Q: The target is a DUF2524 domain-containing protein from Anaerobacillus: MATHEQVKEQLQQVGEILQLAEEQLNSAKQVQGGDDIKYDEAQLQLEQINNHIERLLMSATPEQRDQLFRARQQVNQMQNKMILGI

The starting nanobody, numbered sequentially along its chain, is: ELQLVESGGGLVQAGGSLTVSCAASGDVSIYFALGWSRQAPGKERELVAEITLRGYTNYADTVKGRFTISRDNAKNTLYLQMNSLKPEDTAMYYCAAALRSGSLSDYSHWGQGTQVTVSG

Here is the predicted structure of the unmutated complex.
């Protein structure tokens, strides 16, 4: 069962991981590139947080689902950006 | 909220080996790095070893070749195997987690510590 505290914590972690991923994407765009290890690790962090969101959606209330859907969309958009390198 | 609990500390003779463990109350799979730090009386805390999600490791020069860090994300557990122990390794050993790599200050979750004492 998803609690209010679980959803709040998950959304905060999504924000932090999105920021970390954006930093790696931007670093990779520099002439001498970013850190391949950190880039790869950020992609894995996005995958893991996406799995957490999917689990919370299964027990979320209607109001929580709107927040989790938006968070999942942001995570998926960042995943796509990192795959394409743009 | 992530909670970390260390165990496995104790007294060991110089030249001996010891493994300390860290159990997490929550899912550690989103954390970029898990690490071990130590603090001897009167000294600053130092990062001893860290391991990333993909398994890349870093070690302090003072323990390189003697200590091995590992993580088991399925069990939410972190390990530090310490071989060829020296009296200088005597310290409180702390488990920690960070969402990003960097420095000791990036570690946001800490355990209470387990004492390792190396005699002789």

All structures and binding effects here are computed predictions, not measurements.

What does I30Y, in the binder's CDR1, do?

A: It is predicted to be harmless, and the starting design stays as the reference, the best so far. Isoleucine lies against target Q13, I17, Q48 and I49. Tyrosine adds a hydrogen bond to Q13 and reaches target H52, but leaves I17 to binder L99, apparently an even trade.

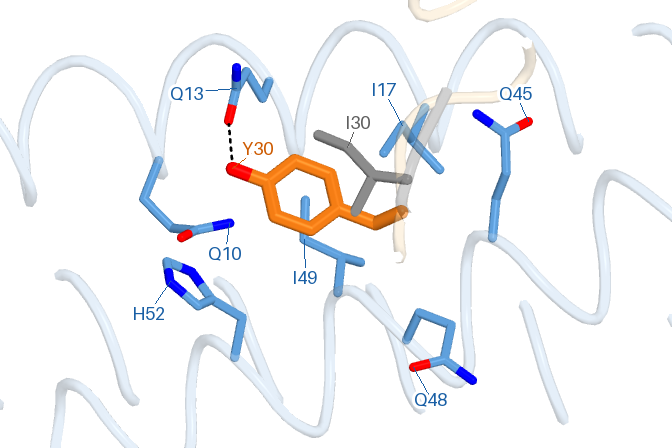
I30Y near target Q13, I17, Q48 and H52, with the old side chain gray, the new one orange and target residues blue. The close-ups each come from a single predicted structure, whose polar contacts are dashed; the description keeps to bonds found in a majority of the models.

Q: And T52N, in CDR2?

A: That mutation is predicted to be harmful. Threonine rests against target E41 and hydrogen-bonds to it. With asparagine the complex cannot be modelled reliably, so a poor fit beside E41 is only an inference.

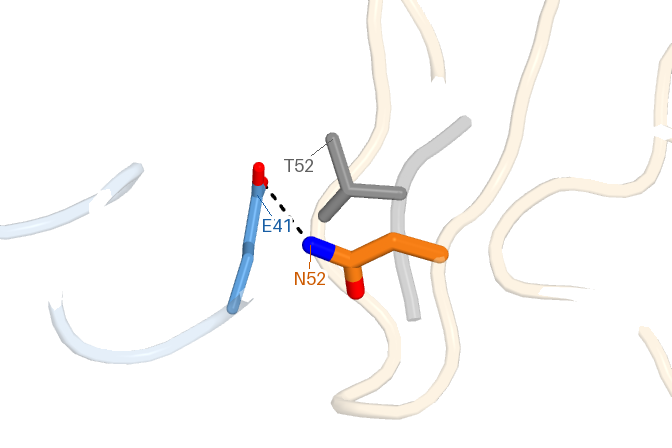
T52N beside target E41.

Q: What about T52S/N58K/S101G, across CDR2 and CDR3?

A: Together they are predicted to be harmless, leaving the reference unchanged. Serine keeps the hydrogen bond to target E41, suggesting that a small hydroxyl suits position 52. Position 58 makes no lasting contact either way, and glycine at 101 gives up only a faint touch on target K38.

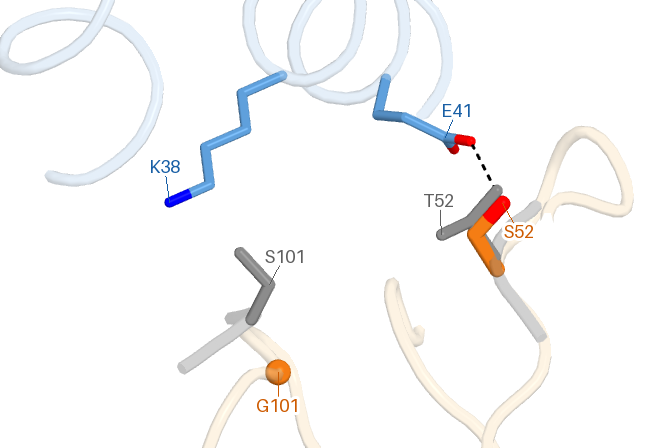
T52S and S101G with target K38 and E41.

Q: How does S29F/S101G/S108K, in CDR1 and CDR3, fare?

A: This step is predicted to be very helpful and becomes the reference. Binder S29 had hydrogen-bonded to target Q48, yet none of the new side chains holds a steady contact. Instead, CDR1 seems to resettle: binder V28 meets target H52, and binder Y31 takes over target Q13 and I17 from I30, which also loses its backbone hydrogen bond to target Q45. That shift may explain the gain, but no single mutation can be credited.

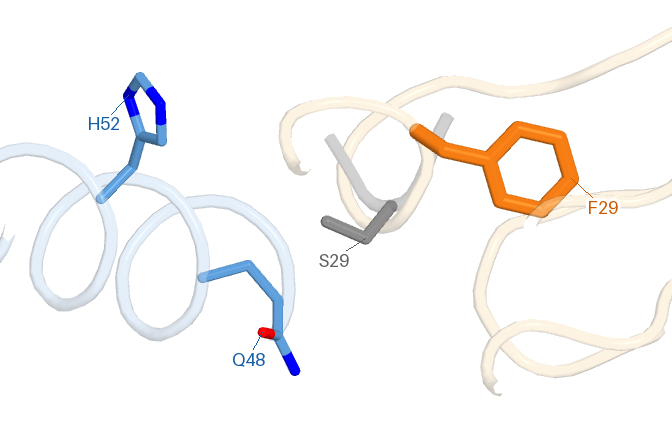
S29F with target Q48 and H52.

Q: What happens with R54E, in CDR2?

A: The prediction is that it is very harmful. Arginine forms a salt bridge with target D40 and lies along E41 and L44. The glutamate variant yields no trustworthy arrangement, but a negative charge beside D40 and E41 would plausibly be repelled.

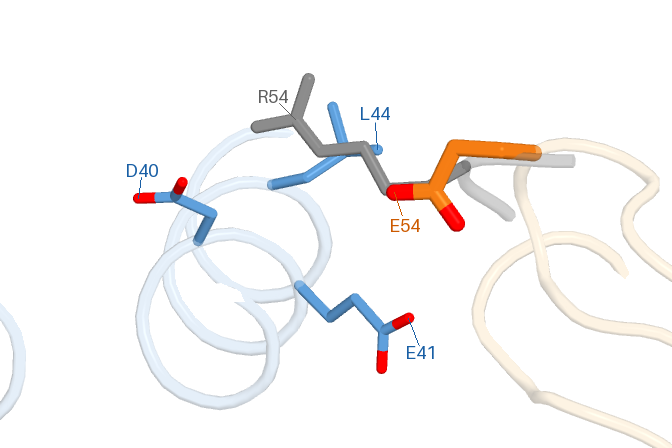
R54E with target D40, E41 and L44.

Q: And I30V, back in CDR1?

A: It is predicted to be helpful and is carried forward. In the resettled loop, isoleucine leans only on target Q48, and the smaller valine does the same, so the contacts do not explain the gain.

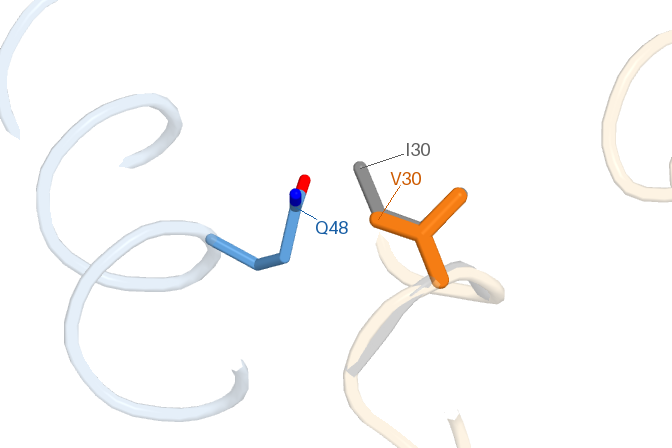
I30V beside target Q48.

Q: What does Y31S do next door?

A: Serine there is predicted to be very harmful. Tyrosine nestles among target Q13, I17, Q48, I49 and H52 and hydrogen-bonds to Q10 and Q13. Serine retains only the backbone hydrogen bond to target Q45, probably leaving the nonpolar patch around I17 and I49 poorly covered.

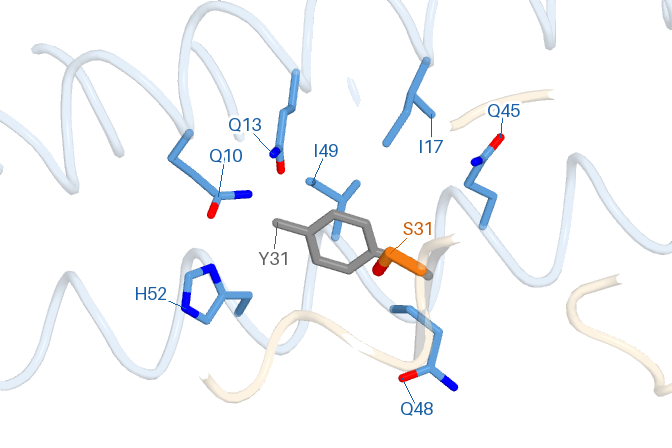
Y31S with target Q10, Q13, I17, Q45, I49 and H52.

Q: How about changing a stretch of CDR1 with V30Q/Y31L/F32H?

A: The combination is predicted to be very harmful. Glutamine only grazes target Q48, where valine sat snugly. Leucine still covers target I17, Q48 and I49 but lacks tyrosine's side-chain hydrogen bonds, while histidine, like phenylalanine, just brushes target Q13. Binder D27 also loses its salt bridge to target R55. The blame cannot be assigned to one mutation.

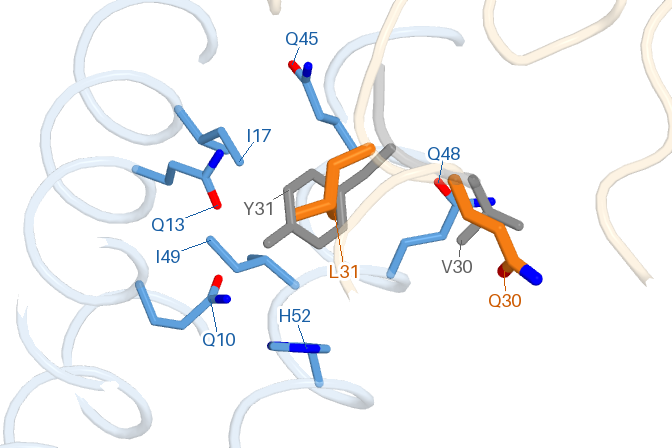
Y31L and V30Q with target Q13, I17, Q48 and I49.

Q: What about F32A alone?

A: This is predicted to be very harmful, although phenylalanine only skims target Q13. Alanine settles against target Q45 and the loop shifts: binder F29 and V30 gain contacts, but V28 leaves target H52 and Y31 loses target Q10 and I17. The ring probably supports the shape of CDR1.

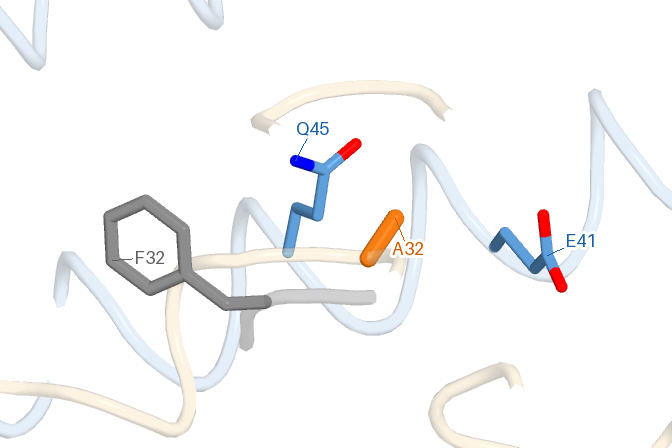
F32A with target E41 and Q45, the old binder laid onto the new pose.

Q: And Y56G, in CDR2?

A: The step is predicted to be harmful. Tyrosine covers target I37, which glycine cannot reach, and binder L53 and R54 lose their backbone hydrogen bonds to target E41. The ring may both bury nonpolar surface and steady the loop.

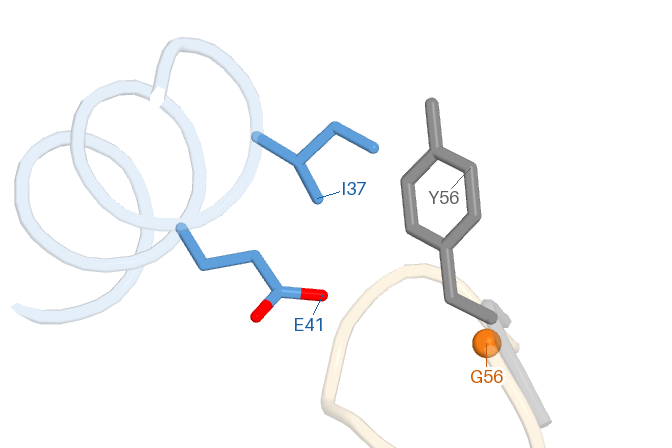
Y56G with target I37 and E41.

Q: What comes of R100W, in CDR3?

A: Tryptophan is predicted to be harmful here. Arginine lies against target L20 and pairs with E23. Tryptophan keeps L20 and reaches target K38, but that apparently does not repay the lost salt bridge.

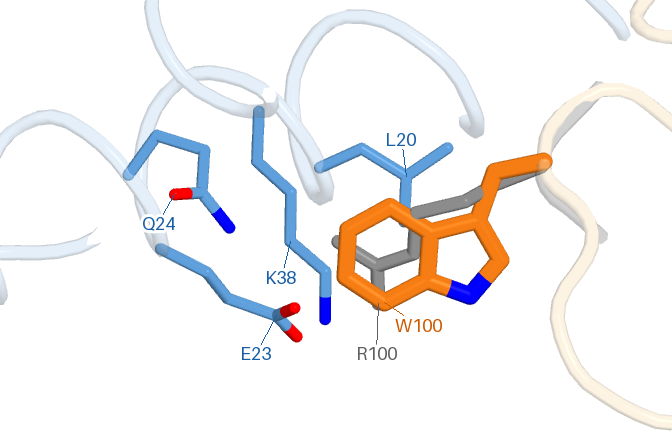
R100W with target L20, E23, Q24 and K38.

Q: How does Y31E, in CDR1, turn out?

A: It is predicted to be very harmful. Glutamate hydrogen-bonds to target Q48 but abandons tyrosine's contacts with Q10, Q13, I17, I49 and H52. Binder D27 also loses its bonds to target H52 and R55. A charged group seems ill suited to this partly nonpolar patch.

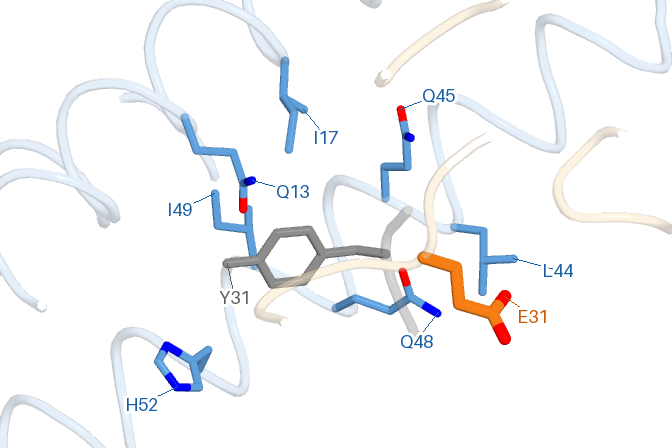
Y31E with target Q13, I17, Q48, I49 and H52.

Q: And V28T/Y31L/L34M, all in CDR1?

A: These are predicted to be harmless as a set, so the reference stands. Threonine keeps valine's contact with target H52, and position 34 has no steady contact before or after. Leucine holds target Q48 and I49, only part of what tyrosine covers. A sizeable nonpolar residue thus seems tolerable at 31, though the other mutations could be masking a cost.

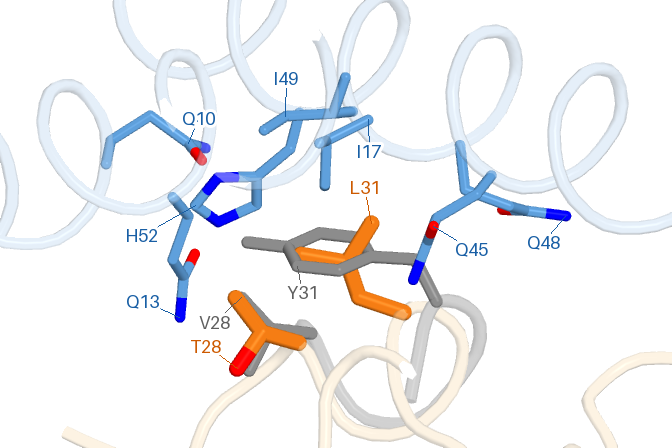
Y31L and V28T with target Q13, Q48, I49 and H52.

Q: What about D27E/L53V/Y56N, spanning CDR1 and CDR2?

A: This set is predicted to be harmful. Glutamate keeps the salt bridge to target R55 but drops aspartate's hydrogen bond to H52. Valine still meets target L44 and Q45, while asparagine swaps tyrosine's contact with target I37 for a hydrogen bond to E41. Binder positions 53 and 54 lose their backbone bonds to E41. Any of these losses could matter.

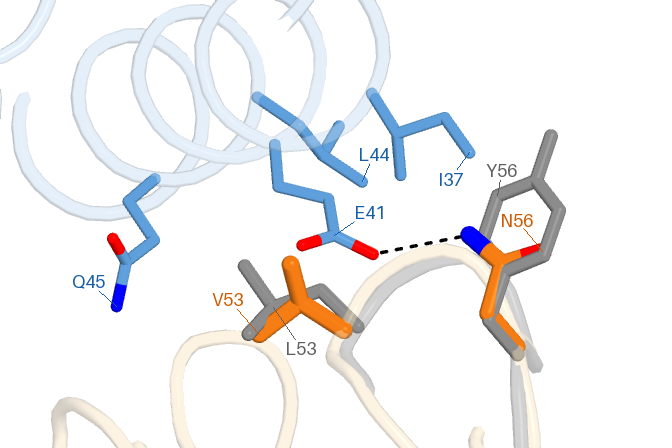
L53V and Y56N with target I37, E41, L44 and Q45.

Q: What does F32G do in CDR1?

A: Like alanine, glycine is predicted to be very harmful. A faint touch on target Q13 gives way to faint touches on E41 and Q45. Again binder V28 leaves target H52 and binder Y31 loses its bond to target Q10, supporting a structural role for phenylalanine.

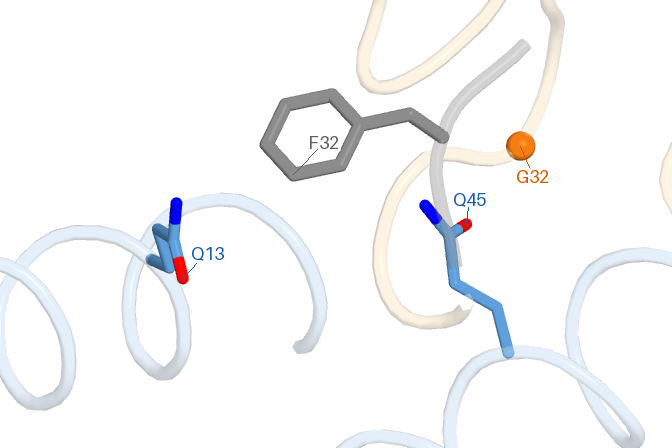
F32G with target Q13 and Q45.

Q: And V28T by itself?

A: Alone, it is predicted to be helpful and becomes the reference. Threonine sits against target H52 as valine did, so that contact does not explain the gain. Elsewhere, binder Y31 loses its hydrogen bond to target Q10, and the negative charges of binder E1 and target E9 are no longer close. That relief might contribute, but it also appears in steps predicted to be harmful.

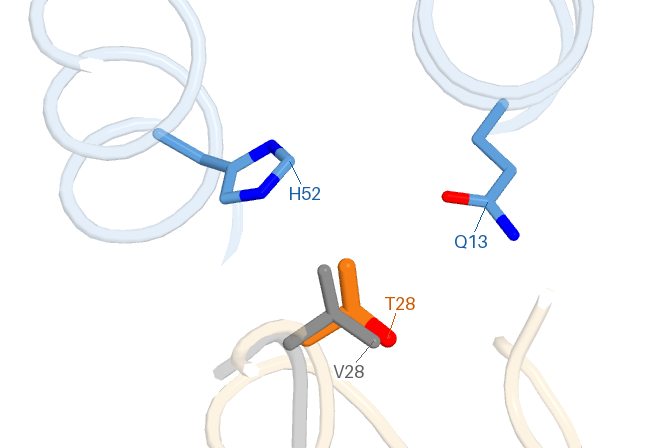
V28T with target Q13 and H52.

Q: Which design is best overall?

A: The one carrying V28T/S29F/I30V/S101G/S108K, which is predicted to be far better than the start and has a confidently modelled interface: ELQLVESGGGLVQAGGSLTVSCAASGDTFVYFALGWSRQAPGKERELVAEITLRGYTNYADTVKGRFTISRDNAKNTLYLQMNSLKPEDTAMYYCAAALRGGSLSDYKHWGQGTQVTVSG

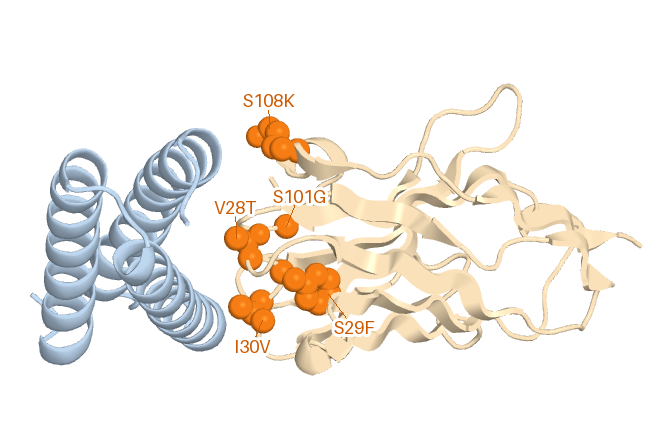
The whole final complex, with the target pale blue, the binder pale orange and side chains that differ from the start as orange spheres.

Q: So what does this target want from a binder?

A: The predictions favor a CDR1 that sets a bulky residue, preferably Y31, against the target's helices at Q13, I17, Q48, I49 and H52. Around it, they favor binder D27 pairing with target R55, compact T28 and V30 against target H52 and Q48, and F32 as a likely support for the loop.

In CDR2, they favor a small hydroxyl at 52 for target E41, L53 against target L44 and Q45, a positive R54 for target D40, and an aromatic Y56 over target I37. In CDR3, binder L99, never varied here, covers target E16 and I17, while R100 supplies a positive charge for target E23.

They disfavor serine or glutamate at 31, tiny residues at 32, asparagine at 52, a negative charge at 54, glycine at 56 and tryptophan at 100. Even a residue that scarcely meets the target, such as F32, can matter greatly to predicted binding.